A two-helix minibinder against an HxlR family regulator

The target is an HxlR family transcriptional regulator from Pacificimonas flava, possibly just one domain of it: MLGPKRFADLKRAMPGISAPVLSQRLKDLEEVGVLVRETMGPPVSAQVYRLTEWGLELEGVLQALGNWAVKSPFRDPDAPMAVTSLILSLRTMFSAEAAAEMAARIQLVLDGEPFRMLIENGTLEIDRGTEPSADAALAGTPDAIVAFVYNDIPLDRLERAGGLSASGDRRIIAALPSIFALLSG

The starting design is a 67-residue minibinder: MSSEEKKEEKEKLVKFMQDILQHIRIILLLLAASMPSEKERERAEKRFGELYLPLQSFVADFLEKIR

The two are predicted to dock like this:
Amino acid sequence: MLGPKRFADLKRAMPGISAPVLSQRLKDLEEVGVLVRETMGPPVSAQVYRLTEWGLELEGVLQALGNWAVKSPFRDPDAPMAVTSLILSLRTMFSAEAAAEMAARIQLVLDGEPFRMLIENGTLEIDRGTEPSADAALAGTPDAIVAFVYNDIPLDRLERAGGLSASGDRRIIAALPSIFALLSG
Amino acid sequence: MSSEEKKEEKEKLVKFMQDILQHIRIILLLLAASMPSEKERERAEKRFGELYLPLQSFVADFLEKIR
Repeated sequence: MLGPKRFADLKRAMPGISAPVLSQRLKDLEEVGVLVRETMGPPVSAQVYRLTEWGLELEGVLQALGNWAVKSPFRDPDAPMAVTSLILSLRTMFSAEAAAEMAARIQLVLDGEPFRMLIENGTLEIDRGTEPSADAALAGTPDAIVAFVYNDIPLDRLERAGGLSASGDRRIIAALPSIFALLSG
Repeated sequence: MSSEEKKEEKEKLVKFMQDILQHIRIILLLLAASMPSEKERERAEKRFGELYLPLQSFVADFLEKIR
């Protein structure tokens, strides 16, 4: 195993989670035998977390669960991504560390529904509504936002295809892929 | 069950499902960290992110439909 993780590494990779909550989640997983907490040796003692052999077996289980979720009867596999699913994704994948020196008010319009996105001091707030003081605006479908933010599709290409439009300070819009990550370590 | 009790039970369900998603995300981060090389770790992080997004969307959709 190449990389047991310190608490700080995990917290950095899970933006928006508080230290007490992360500590409790790790304790839950340790108590059931999915992971262990170990002390790395001298000269600097550090607490690290790694999966047990039983924990490693969860890869196949979680892959099957993800595949199952894609097939959900609540979801049409040919349907566009729901606005609420995108909003939850953005809150979950937001990187406080990457956004630590960013301050922005963004008008986000998803399938015609307005949302206010506030980024400040490594925090993200998203609420329904219009933002008259927006520094920038981004409008489009949830699938186009995913393509831009998570899948490295250039903003220009998505605008030409008609799925996305950006206005105001485009440097703020261009920074969005750097502050959201599907999974980062 | 009263309407306040039903609201409380729904709030408990929402919290429970969010807690499970946090557990899953920790496991996926540690699975990626267990890869034998940086290149394989990067591939795993992408694959696990793509796996995680449908789970999160399912939870969001499910919670919306039971409101």

The site is largely helical. The binder's first helix lies against a nonpolar stretch that includes target Leu10, Met14, Leu29 and Leu62, with target Arg25 and Asp28 alongside. Its second helix runs past target Glu59 toward Trp68, Phe74 and Ser85. Every structure here is a prediction, and every verdict on binding is inferred from those structures rather than measured. Each design mutates the best one so far, the working design, and is compared with it.

The design p.Leu51Ile/p.Ser57Asp scores level with the start, which remains the working design. At binder position 51, isoleucine packs on target Leu62 and Gln63 just as its isomer leucine does. Position 57 only grazes the target as either serine or aspartate.

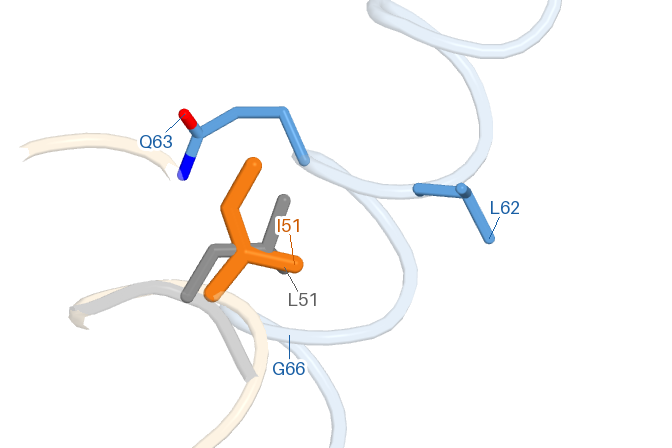
Binder p.Leu51Ile near target Leu62, Gln63 and Gly66, with the old side chain gray, the new one orange and target residues blue. The close-ups each come from a single predicted structure, whose polar contacts are dashed; the text counts only contacts that most of the models share.

With p.Gln22Arg/p.Leu29Glu/p.Ser34Ala, the design is expected to be a weaker binder. Binder Leu29 packs on target Leu10, Ala13, Met14 and Leu183; glutamate keeps only Ala13, though it forms a salt bridge with target Lys5. The new Arg22 brings positive charge close to target Arg25, while Ala34 stays peripheral. Lost packing and repulsion could both contribute.

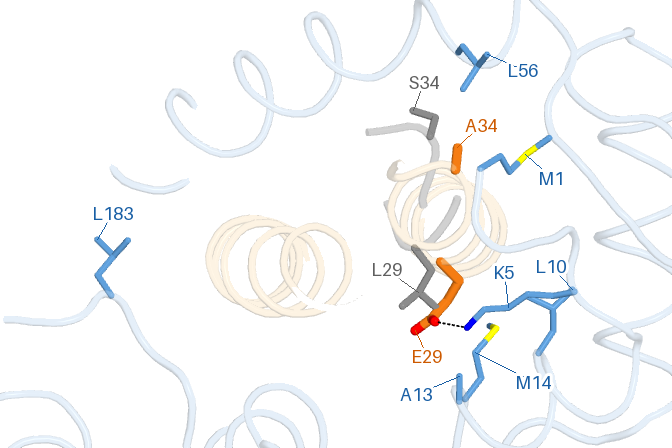
Binder p.Leu29Glu and p.Ser34Ala with target Lys5, Leu10, Ala13, Met14 and Leu56.

The combination p.Asp19Thr/p.His23Tyr/p.Leu51Ile is predicted to stabilize the complex and becomes the working design. Binder Thr19 replaces a salt bridge to target Arg25 with a hydrogen bond. Tyr23 keeps histidine's hydrogen bond to target Asp28 and its packing on Arg25 and Leu29, using a larger ring. Ile51 slips off target Leu62, and binder Lys15 no longer sits near target Arg25. Since Ile51 appeared earlier without benefit, the other two mutations are the likelier contributors.

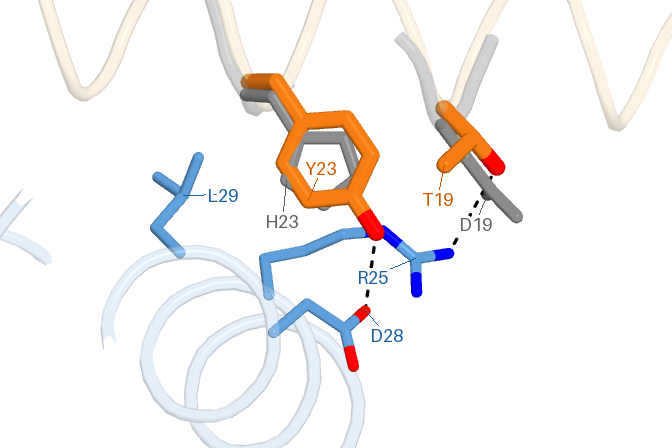
Binder p.His23Tyr and p.Asp19Thr with target Arg25, Asp28 and Leu29.

Next, p.Ile24Met/p.Ser34Tyr/p.Asp61Glu scores below the working design. Binder Met24 reaches target Leu65 as well as Leu62, and Tyr34 adds packing and a hydrogen bond to the backbone of target Leu51. The longer Glu61, however, loses aspartate's hydrogen bond to target Ser85 and its contact with Phe74, which may outweigh those gains.

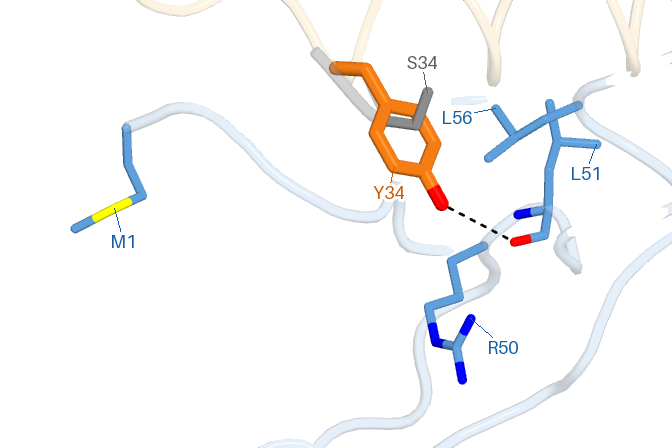
Binder p.Ser34Tyr with target Met1, Arg50, Leu51 and Leu56.

The pair p.Leu28Tyr/p.Phe58Tyr is predicted to destabilize the complex. Binder Leu28 rests on target Leu62 and Leu183, and Phe58 on target Trp68, Ser72 and Phe74. Neither tyrosine finds a lasting contact, the binder shifts, and its Arg47 loses a salt bridge to target Glu59. One or both sites may lack room for a bulky ring with a hydroxyl.

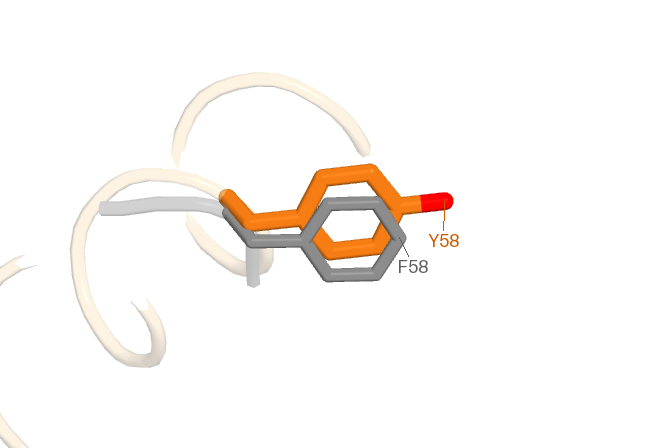
Binder p.Phe58Tyr, with the old binder laid onto the new pose and no target residue close enough to draw.

A weaker binder is expected from p.Ile24Asn/p.Ser34Asn. Binder Asn24 still touches target Leu62, and Asn34 packs on target Leu56, which serine only brushes. The contacts show no obvious loss, but polar amides are plausibly poor partners for leucines.

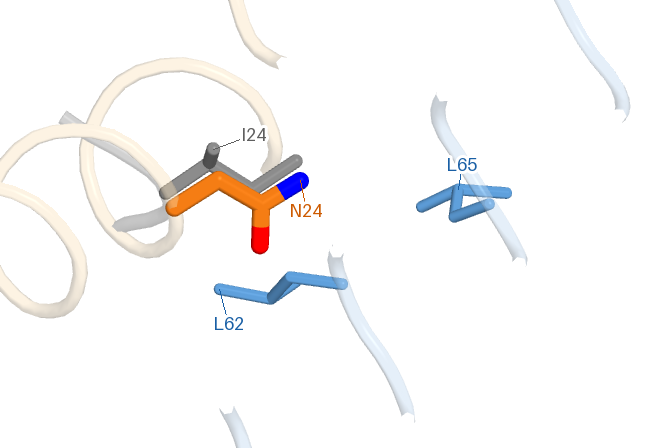
Binder p.Ile24Asn with target Leu62 and Leu65.

The design p.Ser34Ala/p.Leu55Ile scores above the working design and takes its place. Binder Ala34 only skims target Leu56, Ile55 retains leucine's packing on target Leu65 and Gly66, and binder Ile51 regains target Leu62. Alanine's preference for helices or a better fit of the branched isoleucine might help, but the two cannot be separated.

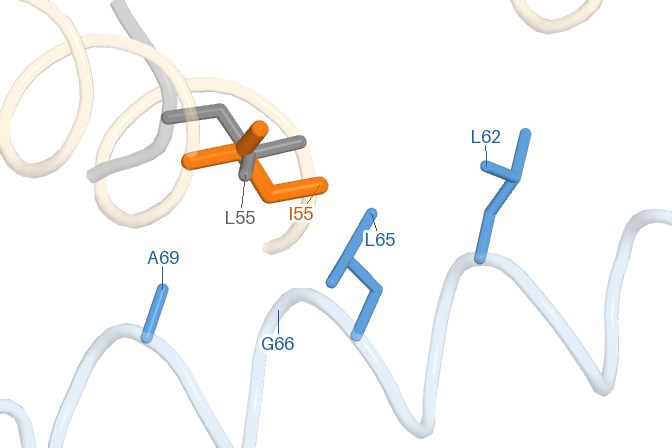
Binder p.Leu55Ile with target Leu62, Leu65, Gly66 and Ala69.

For p.Arg25Lys/p.Leu53Ser/p.Gln56Lys, predicted binding is about unchanged, and the working design stays. Binder Lys25 keeps target Met14 but loses arginine's hydrogen bond to the Ala13 backbone. As the pose shifts, Ser53 and Lys56 leave target Leu182 and Leu88 for the backbones of Asn151 and Tyr150, and Lys56 pairs with target Asp152. The new polar contacts seem merely to offset the losses.

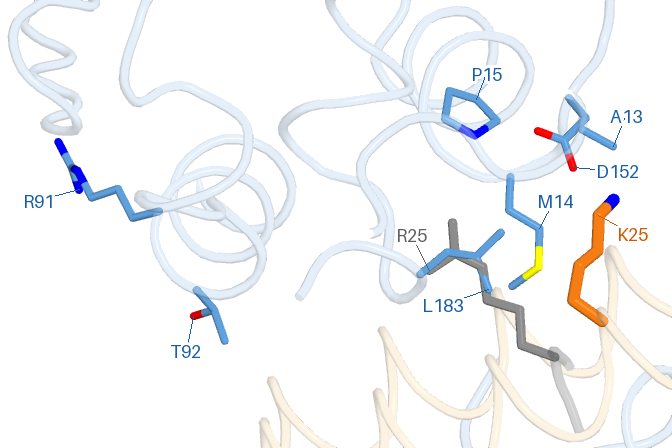
Binder p.Arg25Lys with target Ala13, Met14, Thr92 and Leu183.

The set p.Ile24Tyr/p.Leu29Trp/p.Phe58Leu is expected to be a much weaker binder. Binder Tyr24 extends to target Leu65, and Trp29 spreads to target Lys5, Asp9 and Leu183 while leaving Met14. Leu58 keeps target Trp68 and gains Ala69 but loses Ser72 and Phe74. The large rings may crowd the first helix, whose Ile26 and Leu30 both lose packing, while the second helix gives up an aromatic pairing.

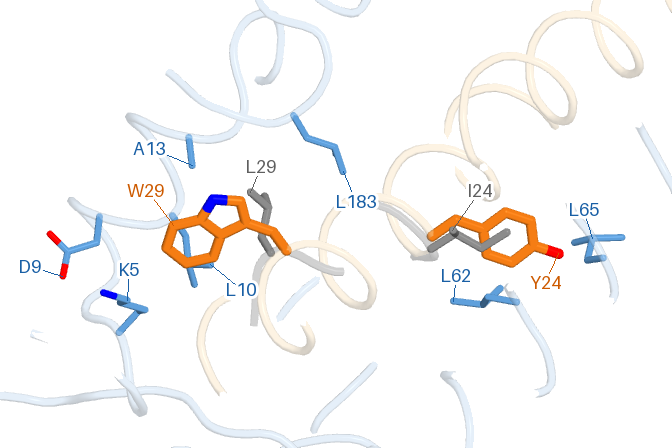
Binder p.Leu29Trp and p.Ile24Tyr with target Lys5, Leu10, Ala13, Leu62 and Leu65.

With p.Ala33Gly/p.Ile55Tyr/p.Gln56Gly, the design scores far below the working design. Binder Gly33 keeps a backbone hydrogen bond to target Gly3 but loses Lys5. Tyr55 holds target Leu65 without Gly66, and Gly56 all but loses target Leu88. Glycine also tends to loosen helices, and here each helix receives one.

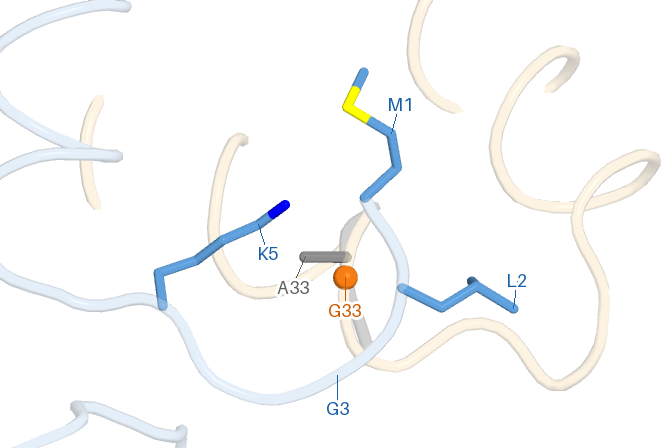
Binder p.Ala33Gly with target Leu2, Gly3 and Lys5, the old binder laid onto the new pose.

The mutations p.Leu30Ile/p.Leu31Ile/p.Phe48Tyr are predicted to destabilize the complex. Binder Ile30 loses target Lys5 and Leu35 while gaining Arg50, and Ile31 loses target Leu56. Tyr48 adds a hydrogen bond to target Glu59, apparently without compensating. Isoleucine branches closer to the backbone and may not fill the spaces these leucines reach.

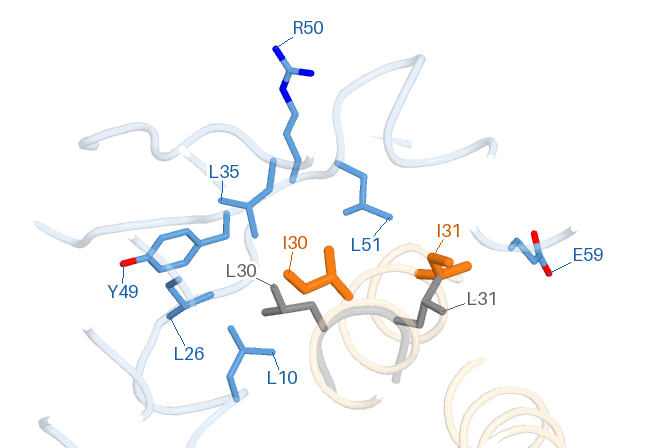
Binder p.Leu30Ile and p.Leu31Ile with target Leu10, Leu35, Arg50, Leu51 and Glu59.

The design p.Ala33Tyr/p.Ala34Arg/p.Glu42Asn scores about even with the working design and is not kept. Binder Tyr33 trades target Gly3 and Lys5 for Pro4 and Leu10, Arg34 settles against target Leu56, and position 42 stays clear of the target. This edge seems able to accommodate some large side chains, without net benefit.

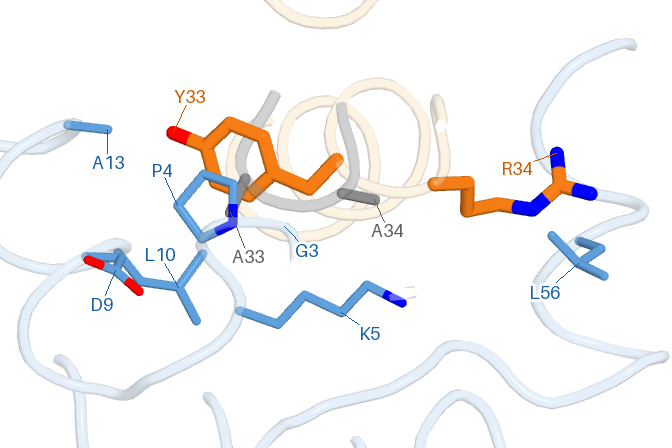
Binder p.Ala33Tyr and p.Ala34Arg with target Gly3, Pro4, Lys5, Leu10 and Leu56.

Predicted stability hardly moves with p.Glu50Met/p.Ile51Tyr, so the working design stands. Binder Met50 loses glutamate's faint touch on target Leu182. Tyr51 packs on target Leu62 and Gln63, like leucine and isoleucine before it, suggesting a tolerant position.

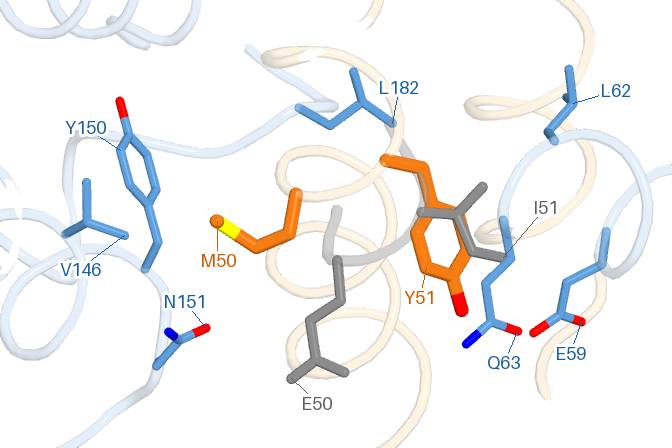
Binder p.Ile51Tyr and p.Glu50Met with target Leu62, Gln63 and Leu182.

A far weaker binder is expected from p.Leu30Lys/p.Leu53Glu. No reliable binding arrangement emerges, so the new contacts cannot be read. Binder Leu30 normally nestles among target Lys5, Leu10, Leu35 and Leu51, and Leu53 rests on target Leu182. Burying a charge at position 30 is the likelier problem, since position 53 has accepted serine, though glutamate there may also hurt.

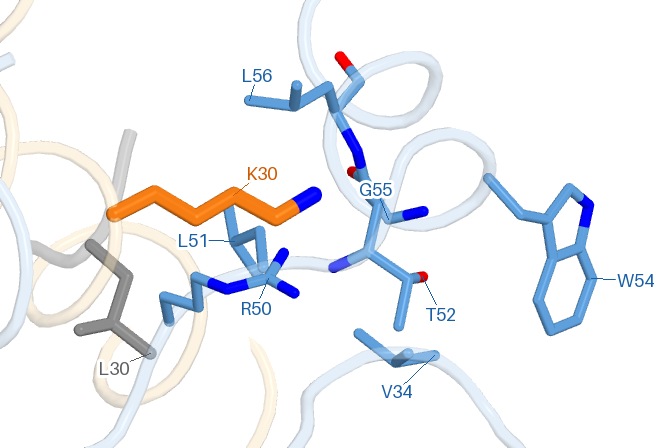
Binder p.Leu30Lys with target Val34, Arg50, Leu51 and Leu56, the variant laid onto the earlier design's pose.

The trio p.Ile26Leu/p.Leu29Asn/p.Ala33Leu scores below the working design. Binder Leu26 preserves isoleucine's contacts, but Asn29 loses target Leu10 and Ala13, and Leu33 gives up the backbone hydrogen bond to target Gly3. Binder Thr19 and Arg25 lose hydrogen bonds too. Alongside the glutamate and tryptophan designs, this suggests that position 29 suits a medium-sized nonpolar side chain.

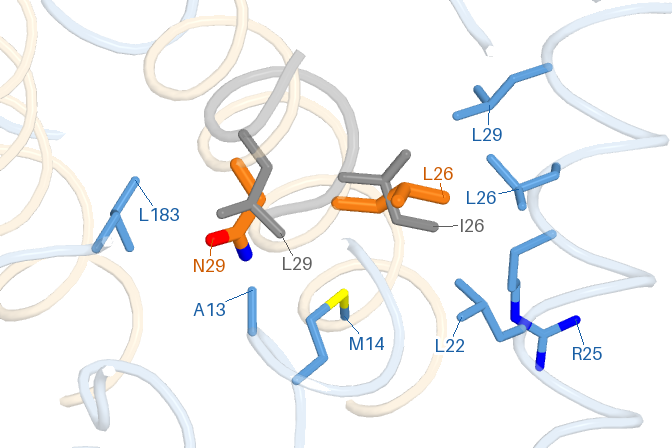
Binder p.Ile26Leu and p.Leu29Asn with target Ala13, Met14, Leu22, Leu26 and Leu29.

The design p.Lys46Val/p.Pro54Gln is expected to be a stronger binder and becomes the working design. Binder Val46 packs on target Leu183, where lysine makes no lasting contact. Gln54 keeps proline's contact with target Val70 and adds Gly66, which binder Ile55 relinquishes, while Phe58 gains target Ala69. Removing proline restores a backbone NH within the helix, so both helix regularity and added packing may help.

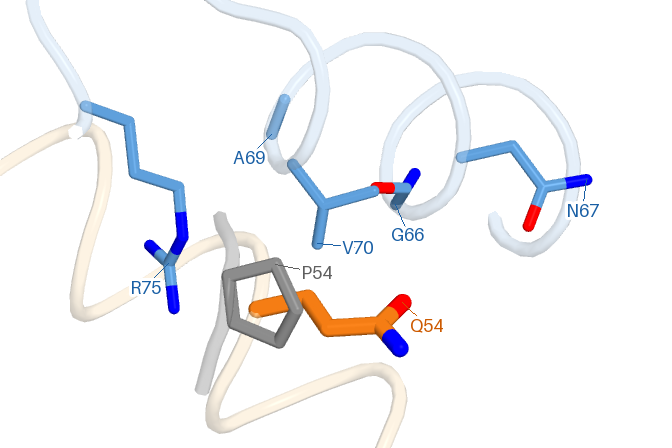
Binder p.Pro54Gln with target Gly66, Ala69 and Val70.

With p.Lys39Arg/p.Glu64Lys, the design scores on a par with the working design and is set aside. Binder position 39 stays off the target either way. Lys64 loses glutamate's hydrogen bond to target Thr84, suggesting that this bond contributes little.

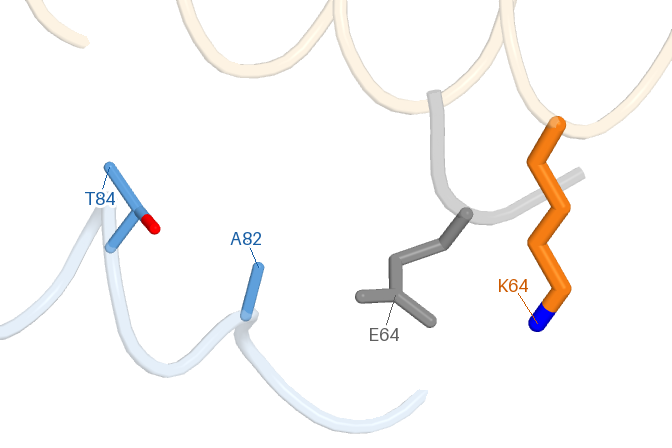
Binder p.Glu64Lys with target Ala82 and Thr84.

The best design overall carries p.Asp19Thr/p.His23Tyr/p.Ser34Ala/p.Lys46Val/p.Leu51Ile/p.Pro54Gln/p.Leu55Ile. It scores far above the start and has a confidently predicted interface: MSSEEKKEEKEKLVKFMQTILQYIRIILLLLAAAMPSEKERERAEVRFGEIYLQIQSFVADFLEKIR

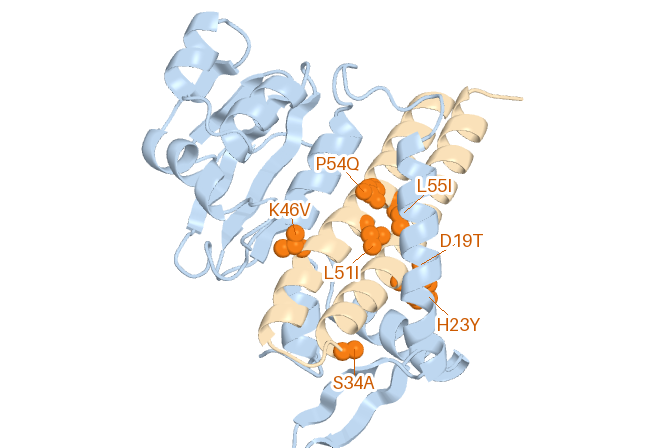
The final complex, with the target pale blue, the binder pale orange and side chains that differ from the start as orange spheres.

Because the mutations came in groups, advice on single positions is inference. On the binder's first helix, the predictions favor an aliphatic core. Ile24, Ile27 and Leu28 meet target Leu62, Ile26 and Leu29 meet target Met14 and its neighbors, and Leu30 and Leu31 reach target Leu51. Beside this core, they favor Thr19 and Tyr23, which hydrogen bond to target Arg25 and Asp28.

On the second helix, the predictions favor nonpolar Val46 against target Leu183, glutamine rather than proline at 54, and Ile55 against target Leu65. They also favor keeping Phe58 beside target Trp68 and Phe74, with Arg47 and Asp61 as polar partners for target Glu59 and Ser85. Binder positions 39, 42, 51 and 64 look more forgiving.

The changes to avoid, by these predictions, are charged, polar or oversized side chains in the aliphatic core, extra positive charge near target Arg25, and glycine within the helices. Added contacts alone often bring no predicted gain, and the designs that improve leave the core residues of the first helix in place.